Substitutions in a minibinder against RNA 2',3'-cyclic phosphodiesterase

The target was RNA 2',3'-cyclic phosphodiesterase from Alphaproteobacteria.

Target sequence: MMRAFLGFQIPSHIGAQLVLQSHKLTVARKQPPENYHLTLVFLGEQPYDLLEELDLALQGFRAPAPWVQLAGLGLFGGTKPHNLHARVVPDPTLTHLHQRLEALARSFGVDFPRRKFTPHVTLAYLRPADFDLAELHDALARGMSFASEPFMPDTLSLFRVHQGKQGNRYEVVADYSLSNL

Starting binder sequence: MTVEEKFLIMKEQFDKLLKHSGSLKKDFEKLMKENGVTEKSSPEEQLEVMEDFHFLFPDDIDEWLLVIDDLEQ

Structure prediction before any mutation:
């Protein structure tokens, strides 16, 4: 069993822009820059032989590389915020890539909840039940004008998740080239 | 906010998550068992396991919170 997801690594120059935004945050549990990523499909805990078959299929997978731009900050968790993140500008190529990867993973028996694709780059996890809404609203307001340079991630990665009580670690275990078709 | 109040707030969120995800429920029950904590344990003991779960499974929680948000819209 391996805990895994498909996604993009964040280029170092974009990561540096996120570090500057993160420095303005007063929240605990900030992601270290080496953890920044854009998840396309979260696979969860999967059998190793399933992931080997998915890896083989991804070696032949062909798709256009999308443009990605980060703009603004957002929260997940409604009235009990859990995740503070950089938002992603909507892009049809990115959405289509997500849909194709999700469909591919489903064909190997991976089960996903049906939900809207909400691409993001997590900056911090928020402690449950410890809310400071004024602090979070200040962070969102300061981040409203944030925009990264656009970038074109031409490499899809399979990540392994290493769980830990002091934070997760993400290891790239395979890469797959996207194309400028 | 007291521990009991924090526990009740966290439990409300967890009940929603675990209702919608059998896999999260199994993972949470395993973590409870590993820590020797049950639903009869004190609020302090249960809250500590819930907080550990949030940091061990943040990606799964994000995925299911997005599902719940879609359903409630």
């Amino acid at each position: 069993m391996m805990r895994a997801f498909l996604g993009f690594q964040i280029p170092s120059h974009i990561g540096a822009q996120l570090v500057l935004q993160s420095h303005k945050l007063t929240v605990a549990r900030k992601q270290p820059p080496e953890n920044y990523h854009l998840t396309l499909v979260f696979l969860g805990e999967q059998p190793y032989d399933l992931l080997e078959e998915l890896d083989l299929a991804l070696q032949g997978f062909r798709a256009p590389a999308p443009w990605v731009q980060l703009a603004g900050l957002g929260l997940f968790g409604g009235t009990k915020p859990h995740n503070l993140h950089a938002r992603v500008v909507p892009d049809p190529t990115l959405t289509h890539l997500h849909q194709r990867l999700e469909a591919l993973a489903r064909s190997f028996g991976v089960d996903f909840p049906r939900r809207k694709f909400t691409p993001h780059v997590t900056l911090a996890y928020l402690r449950p039940a410890d809310f400071d809404l004024a602090e979070l609203h200040d962070a969102l307001a300061r981040g409203m004008s944030f925009a990264s340079e656009p970038f074109m991630p031409d490499t899809l990665s399979l990540f392994r998740v290493h769980q830990g009580k002091q934070g997760n670690r993400y290891e790239v275990v395979a890469d797959y080239s996207l194309s400028n078709l | 906010m007291t521990v009991e109040e924090k526990f009740l707030i966290m439990k409300e969120q967890f009940d929603k998550l675990l209702k919608h995800s059998g896999s999260l429920k199994k993972d949470f029950e395993k973590l409870m068992k590993e820590n020797g904590v049950t639903e009869k344990s004190s609020p302090e003991e249960q809250l500590e396991v819930m907080e550990d779960f949030h940091f061990l499974f943040p990606d799964d929680i994000d995925e299911w919170l997005l599902v719940i948000d879609d359903l409630e819209q």

All structures and effects on binding were computed predictions, not measurements.

Trial 1. D59F scored far below the starting design, which remained the incumbent. In the binder's third helix, D59 had rested against target F42; with phenylalanine there, the binder could not be placed on the target with confidence. A large ring may not fit where the short, charged side chain sat, although there was no reliable structure to confirm this.

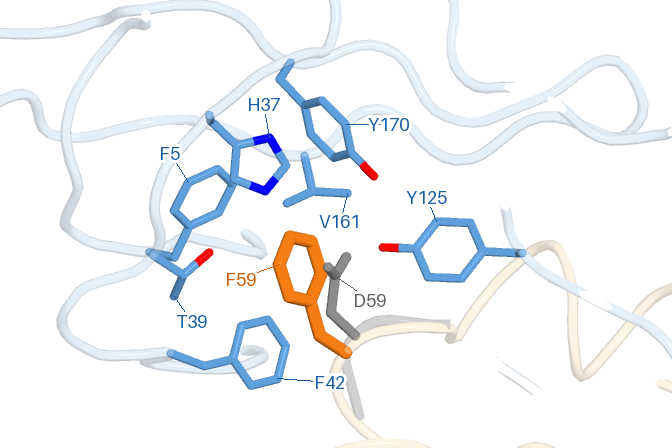
Binder substitution D59F, with the old side chain in gray, the new one in orange, and target residues including F42, Y125 and Y170 in blue. These views use one predicted model apiece and draw its polar contacts as dashes; the description keeps to bonds found in a majority of the models.

Trial 2. With L56F+D59I, predicted binding was much weaker, and the pair was dropped. Binder L56 had lain along target Q163, G164 and K165, with a backbone hydrogen bond to Q163. The variant gave no dependable bound arrangement. Replacing binder D59 with a hydrophobic residue had again accompanied a large loss, but this trial could not separate the two substitutions.

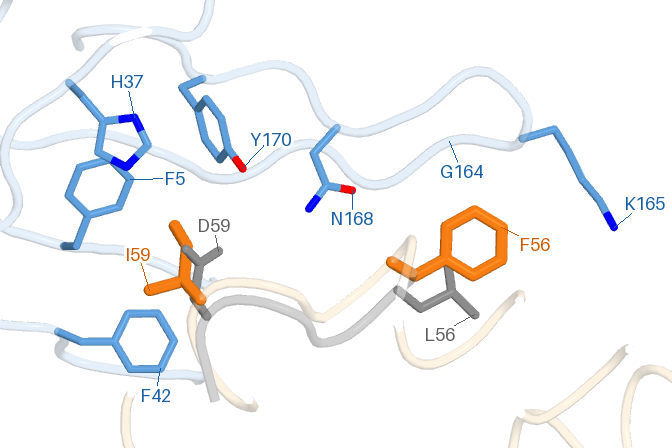
Binder substitutions L56F+D59I, shown with target F42, G164, K165, N168 and Y170.

Trial 3. P58G made the modelled interaction stronger and became the incumbent. The binder's proline had leaned on target Y125, which the glycine only grazed. Nearby, binder D59 gained a hydrogen bond to target N168. Binder H54 shifted from target P128 to R127, binder I9 moved from target K80 to P128, and binder K6 lost its salt bridge to target D130. Removing a rigid proline from the third helix may have let the neighbouring residues settle more favorably.

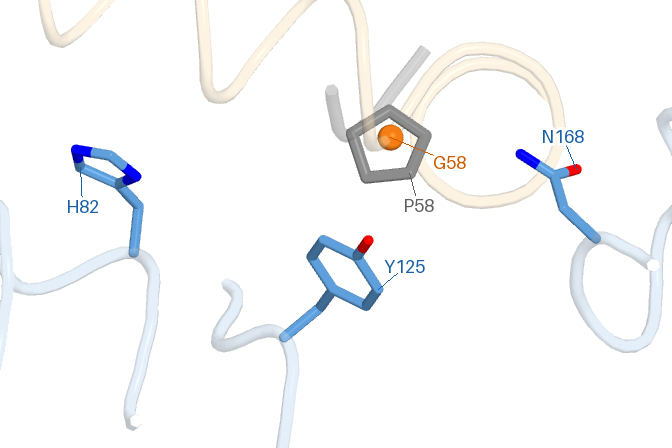
Binder substitution P58G beside target H82, Y125 and N168.

Trial 4. E63K scored below the incumbent and was not kept. Binder E63 had formed a salt bridge with target R115 while touching F42 and F112; lysine retained only the F42 contact. The hydrogen bond from binder D59 to target N168 also disappeared. A positive side chain is probably a poor neighbour for the target's arginine, since it brings like charge and cannot accept a hydrogen bond.

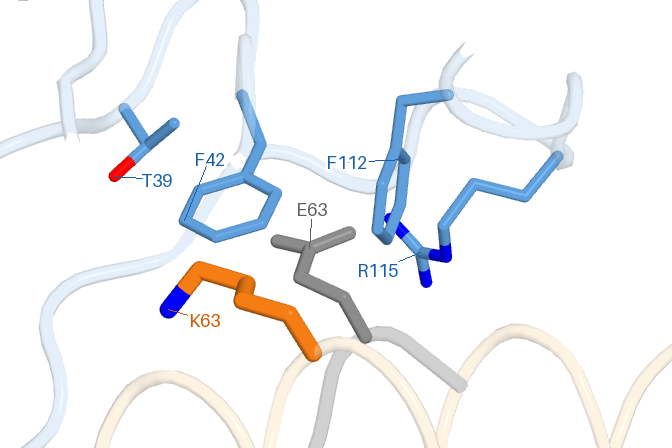
Binder substitution E63K with target T39, F42, F112 and R115.

Trial 5. Predicted binding was far weaker for D27Q+D62Y, so the incumbent stood. D27, in the binder's second helix, had paired with the charge of target R3, and binder D62 had hydrogen-bonded to target H82 and N83. No trustworthy complex emerged for the variant. The cause could have been the missing charge at position 27, the bulk of tyrosine at position 62, or both.

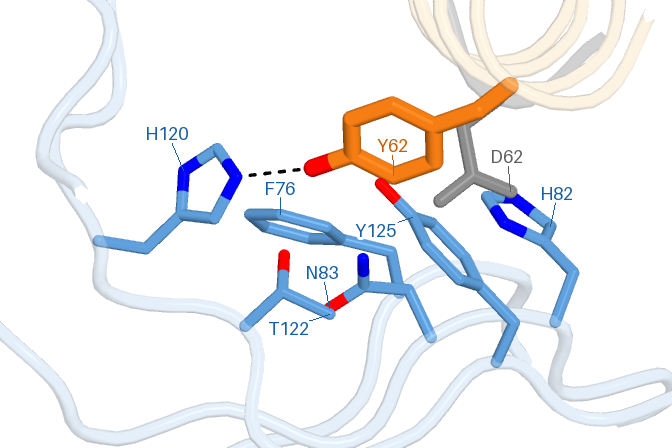
Binder substitution D62Y among target F76, H82, N83, H120 and Y125.

Trial 6. W64A weakened the modelled interaction, and tryptophan was retained. Its broad ring had covered target F112 and P113, whereas alanine made no lasting contact with the target. Binder E63 also lost touch with target F112, and binder D27 lost its salt bridge to target R3. A methyl group appeared too small to reach this nonpolar patch.

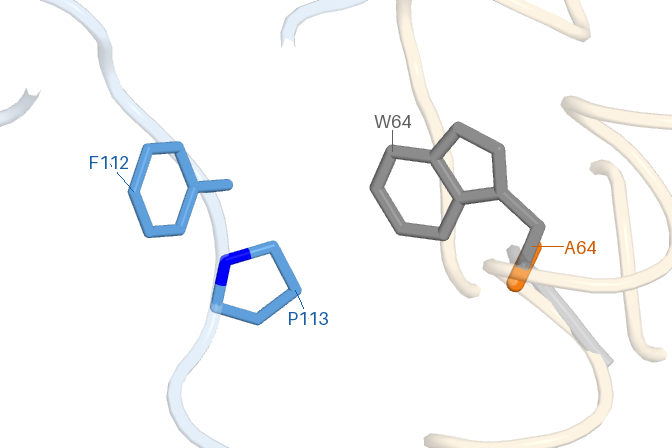
Binder substitution W64A opposite target F112 and P113.

Trial 7. D62H scored above the incumbent and was carried forward with P58G. Aspartate had hydrogen-bonded to target H82 and N83. Histidine bonded to target N83 and H120 instead, kept the contact with Y125 and also reached F76. Target H82 found a new hydrogen-bond partner in binder D69. Histidine plausibly suited this partly aromatic, partly polar site because its compact ring offers both a flat packing surface and hydrogen-bonding nitrogens.

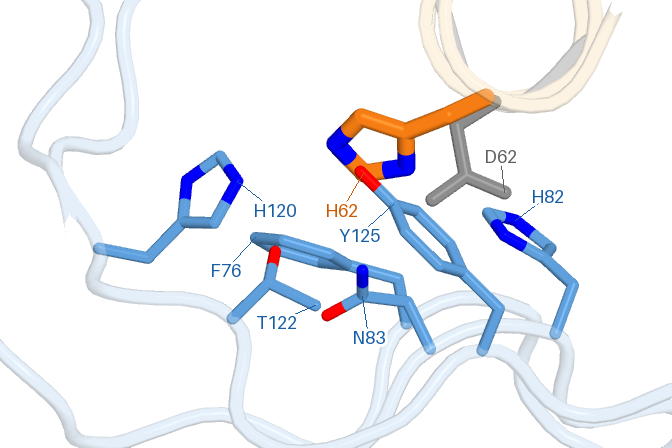
Binder substitution D62H among target F76, H82, N83, H120 and Y125.

Trial 8. H62Q+V67Y gave weaker predicted binding and was set aside. Glutamine at binder position 62 hydrogen-bonded to target H82 and still touched Y125, but gave up the histidine's contacts with F76, N83 and H120. Tyrosine at binder position 67 met target P113 and R115, just as valine had. The altered contacts pointed toward position 62, though a cost from the larger residue at 67 could not be excluded.

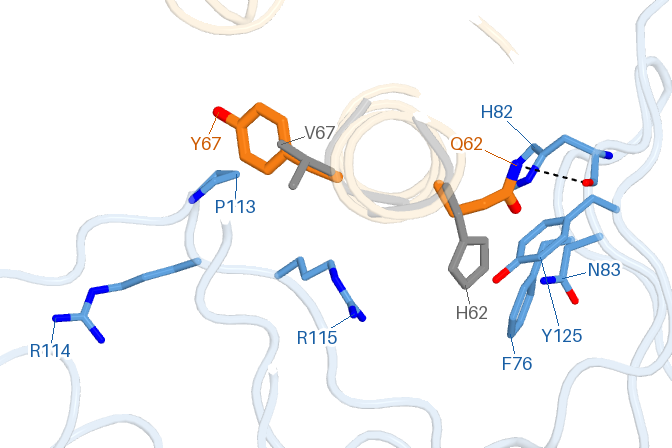
Binder substitutions H62Q+V67Y with target F76, H82, N83, P113, R115 and Y125.

Trial 9. The modelled interaction became much weaker with L56S+Q73Y, and neither substitution was kept. Serine preserved the binder's backbone hydrogen bond to target Q163 but lost leucine's packing along the target loop from Q163 to K165. Position 73, at the binder's end, had no persistent target contact as either residue. The lost packing was therefore the likelier cause, although the serine was not tested alone.

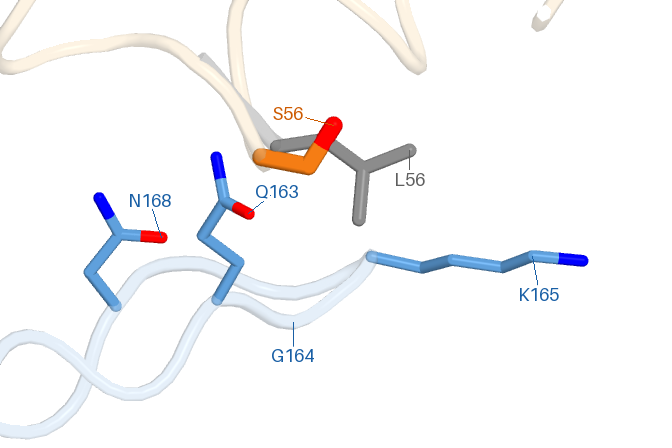
Binder substitution L56S beside target Q163, G164, K165 and N168.

Trial 10. L56M scored about level with the incumbent, which stayed in place. Methionine packed against only K165 of the target loop, but its backbone hydrogen-bonded to N168 as well as Q163, and binder D52 gained packing against target K165. A flexible hydrophobic side chain of roughly leucine's size seemed an acceptable replacement, with gains offsetting losses.

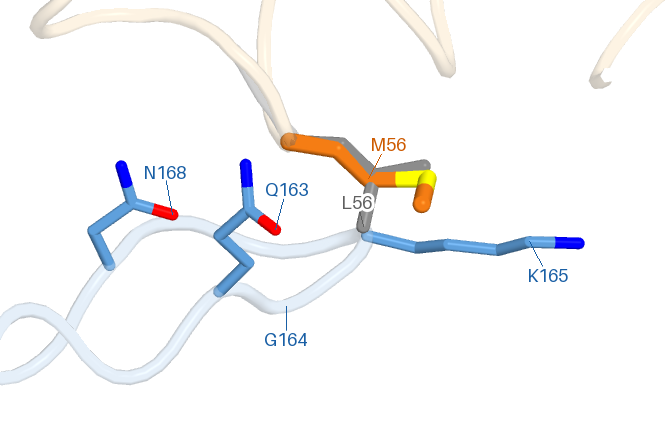
Binder substitution L56M beside target Q163, G164, K165 and N168.

Trial 11. L56F, this time alone, weakened predicted binding and was discarded. Phenylalanine kept the backbone hydrogen bond to target Q163 and the contacts with G164 and K165, but no longer packed against Q163. Methionine had also lost that packing, yet had made new contacts in return. Hydrophobicity alone was apparently insufficient here, and a rigid ring may follow the target loop less well than an aliphatic chain.

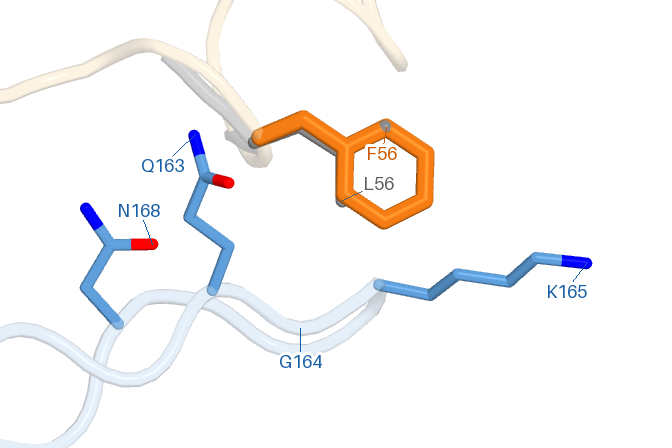
Binder substitution L56F beside target Q163, G164, K165 and N168.

Trial 12. With F55A+D70E, the modelled interaction grew stronger, and both substitutions entered the incumbent. Binder F55 had touched target R29, K165 and Q166; alanine touched only K165. Glutamate at binder position 70 kept the aspartate's contact with target R115 and its hydrogen bond to the K116 backbone, but stopped packing against K116. Elsewhere, binder D52 gained packing with target K165, and binder V67 with target F112. The helix may have seated better overall, but the contacts did not clearly explain the gain, and neither substitution could be credited alone.

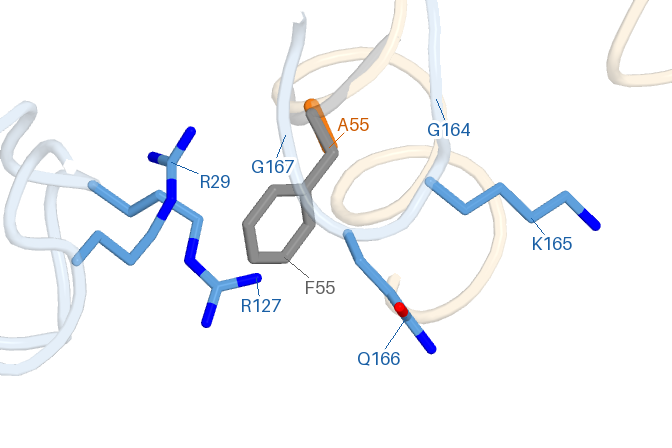
Binder substitution F55A with target R29, R127, K165 and Q166.

Trial 13. D60I+L66H scored far below the incumbent and was rejected. Isoleucine at binder position 60 touched target R3 and F42 but could not reproduce the aspartate's salt bridge to R3. Binder D59 paired with that arginine instead and lost its hydrogen bond to target Y170. Histidine at binder position 66 kept leucine's neighbours, target F76 and R115. The rearranged polar network may have been costly, as may a more polar side chain against target F76.

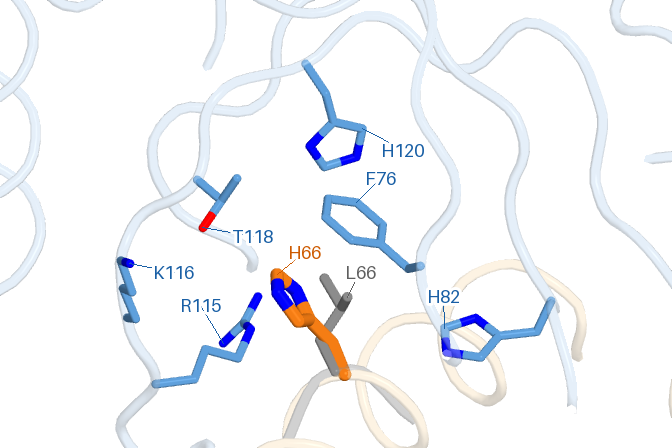
Binder substitution L66H with target F76, R115, K116 and T118.

Trial 14. E63Q left predicted binding essentially unchanged, and the incumbent kept its glutamate. Glutamine still lay against target F42 and F112 and replaced the salt bridge to R115 with a hydrogen bond, although binder H62 lost its hydrogen bond to target N83. Together with the lysine result, this suggested that position 63 did not need a negative charge, provided it could pack and accept a hydrogen bond from the arginine.

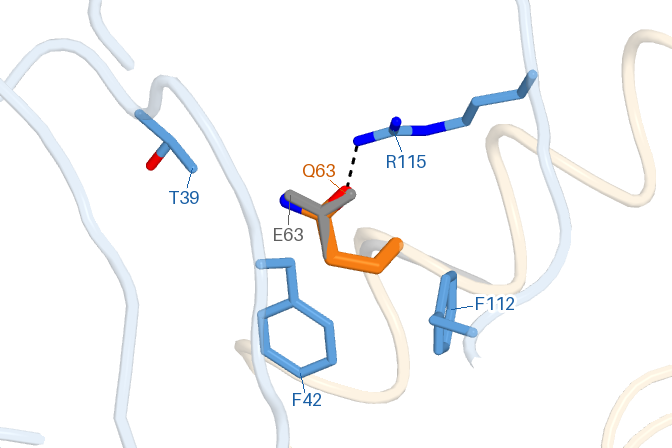
Binder substitution E63Q with target T39, F42, F112 and R115.

Trial 15. D60R made the modelled interaction far weaker and was not adopted. Binder D60 had formed a salt bridge with target R3 and rested against F42; with arginine, the binder's position on the target became uncertain. A long, positive side chain facing target R3 probably brought repulsion and crowding. The result also supported, without proving, a role for the lost aspartate in trial 13.

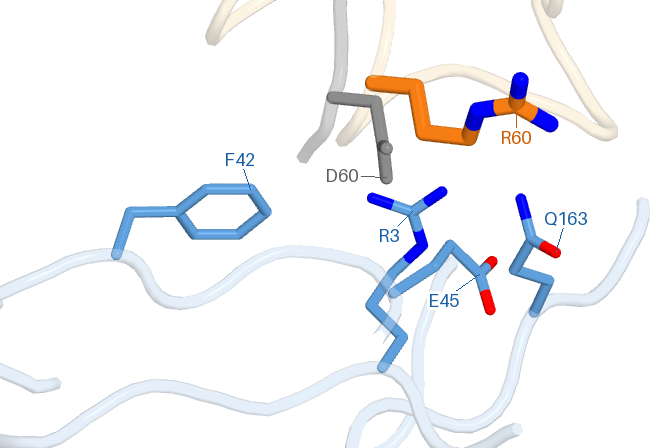
Binder substitution D60R with target R3, F42, E45 and Q163.

Trial 16. Q13F+E63Q scored about the same as the incumbent and did not replace it. In the binder's first helix, phenylalanine at position 13 touched target P128, as glutamine had. Binder Q63 again hydrogen-bonded to target R115, and now packed against it too, while binder L66 lost its contact with that arginine. Since E63Q alone had made little difference, the added ring at position 13 seemed to offer little either way.

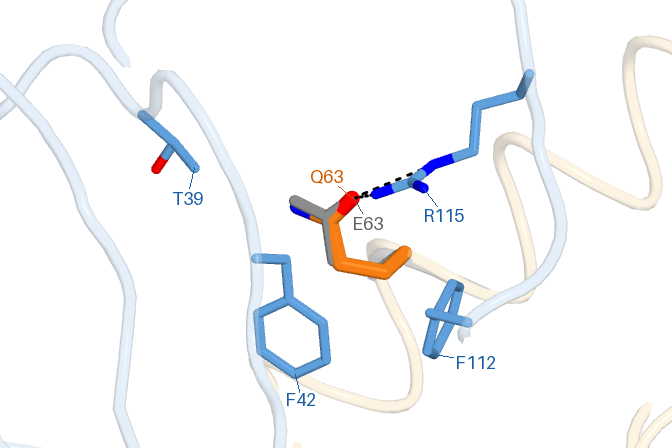
Binder substitution E63Q, from Q13F+E63Q, with target T39, F42, F112 and R115.

The best design overall was the incumbent from trial 12, carrying F55A+P58G+D62H+D70E. Its predicted binding was far stronger than that of the starting design, and its interface was modelled with confidence.

Final binder sequence: MTVEEKFLIMKEQFDKLLKHSGSLKKDFEKLMKENGVTEKSSPEEQLEVMEDFHALFGDDIHEWLLVIDELEQ

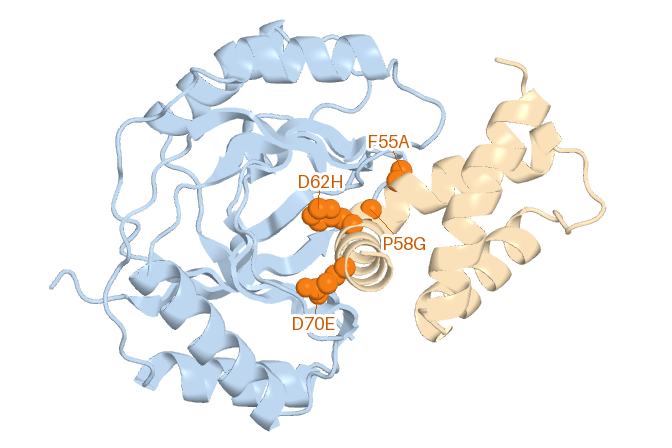
The whole final complex, with the target in pale blue, the binder in pale orange and the side chains that differ from the start as orange spheres.

The predictions favored an interface carried mainly by the binder's third helix. At its centre they favored aspartate at binder position 60, facing target R3, and at 59, hydrogen-bonding to target N168 and Y170. Histidine suited position 62, combining ring contacts to target F76 and Y125 with hydrogen bonds to N83 and H120. Position 63 accepted glutamate or glutamine as a partner for target R115. On either side, the models preferred leucine or methionine at 56, against the target loop around K165, and tryptophan over alanine at 64, against target F112 and P113. Glycine was favored over proline at 58, while alanine at 55 and glutamate at 70 were supported only as a pair.

The predictions argued against positive charge at binder positions 60 and 63, hydrophobic replacements at 59, an aromatic ring at 56 and a trimmed side chain at 64. Serine at 56, isoleucine at 60, and tyrosine or glutamine at 62 also looked unfavorable, though less certainly, because each was tried only alongside another substitution.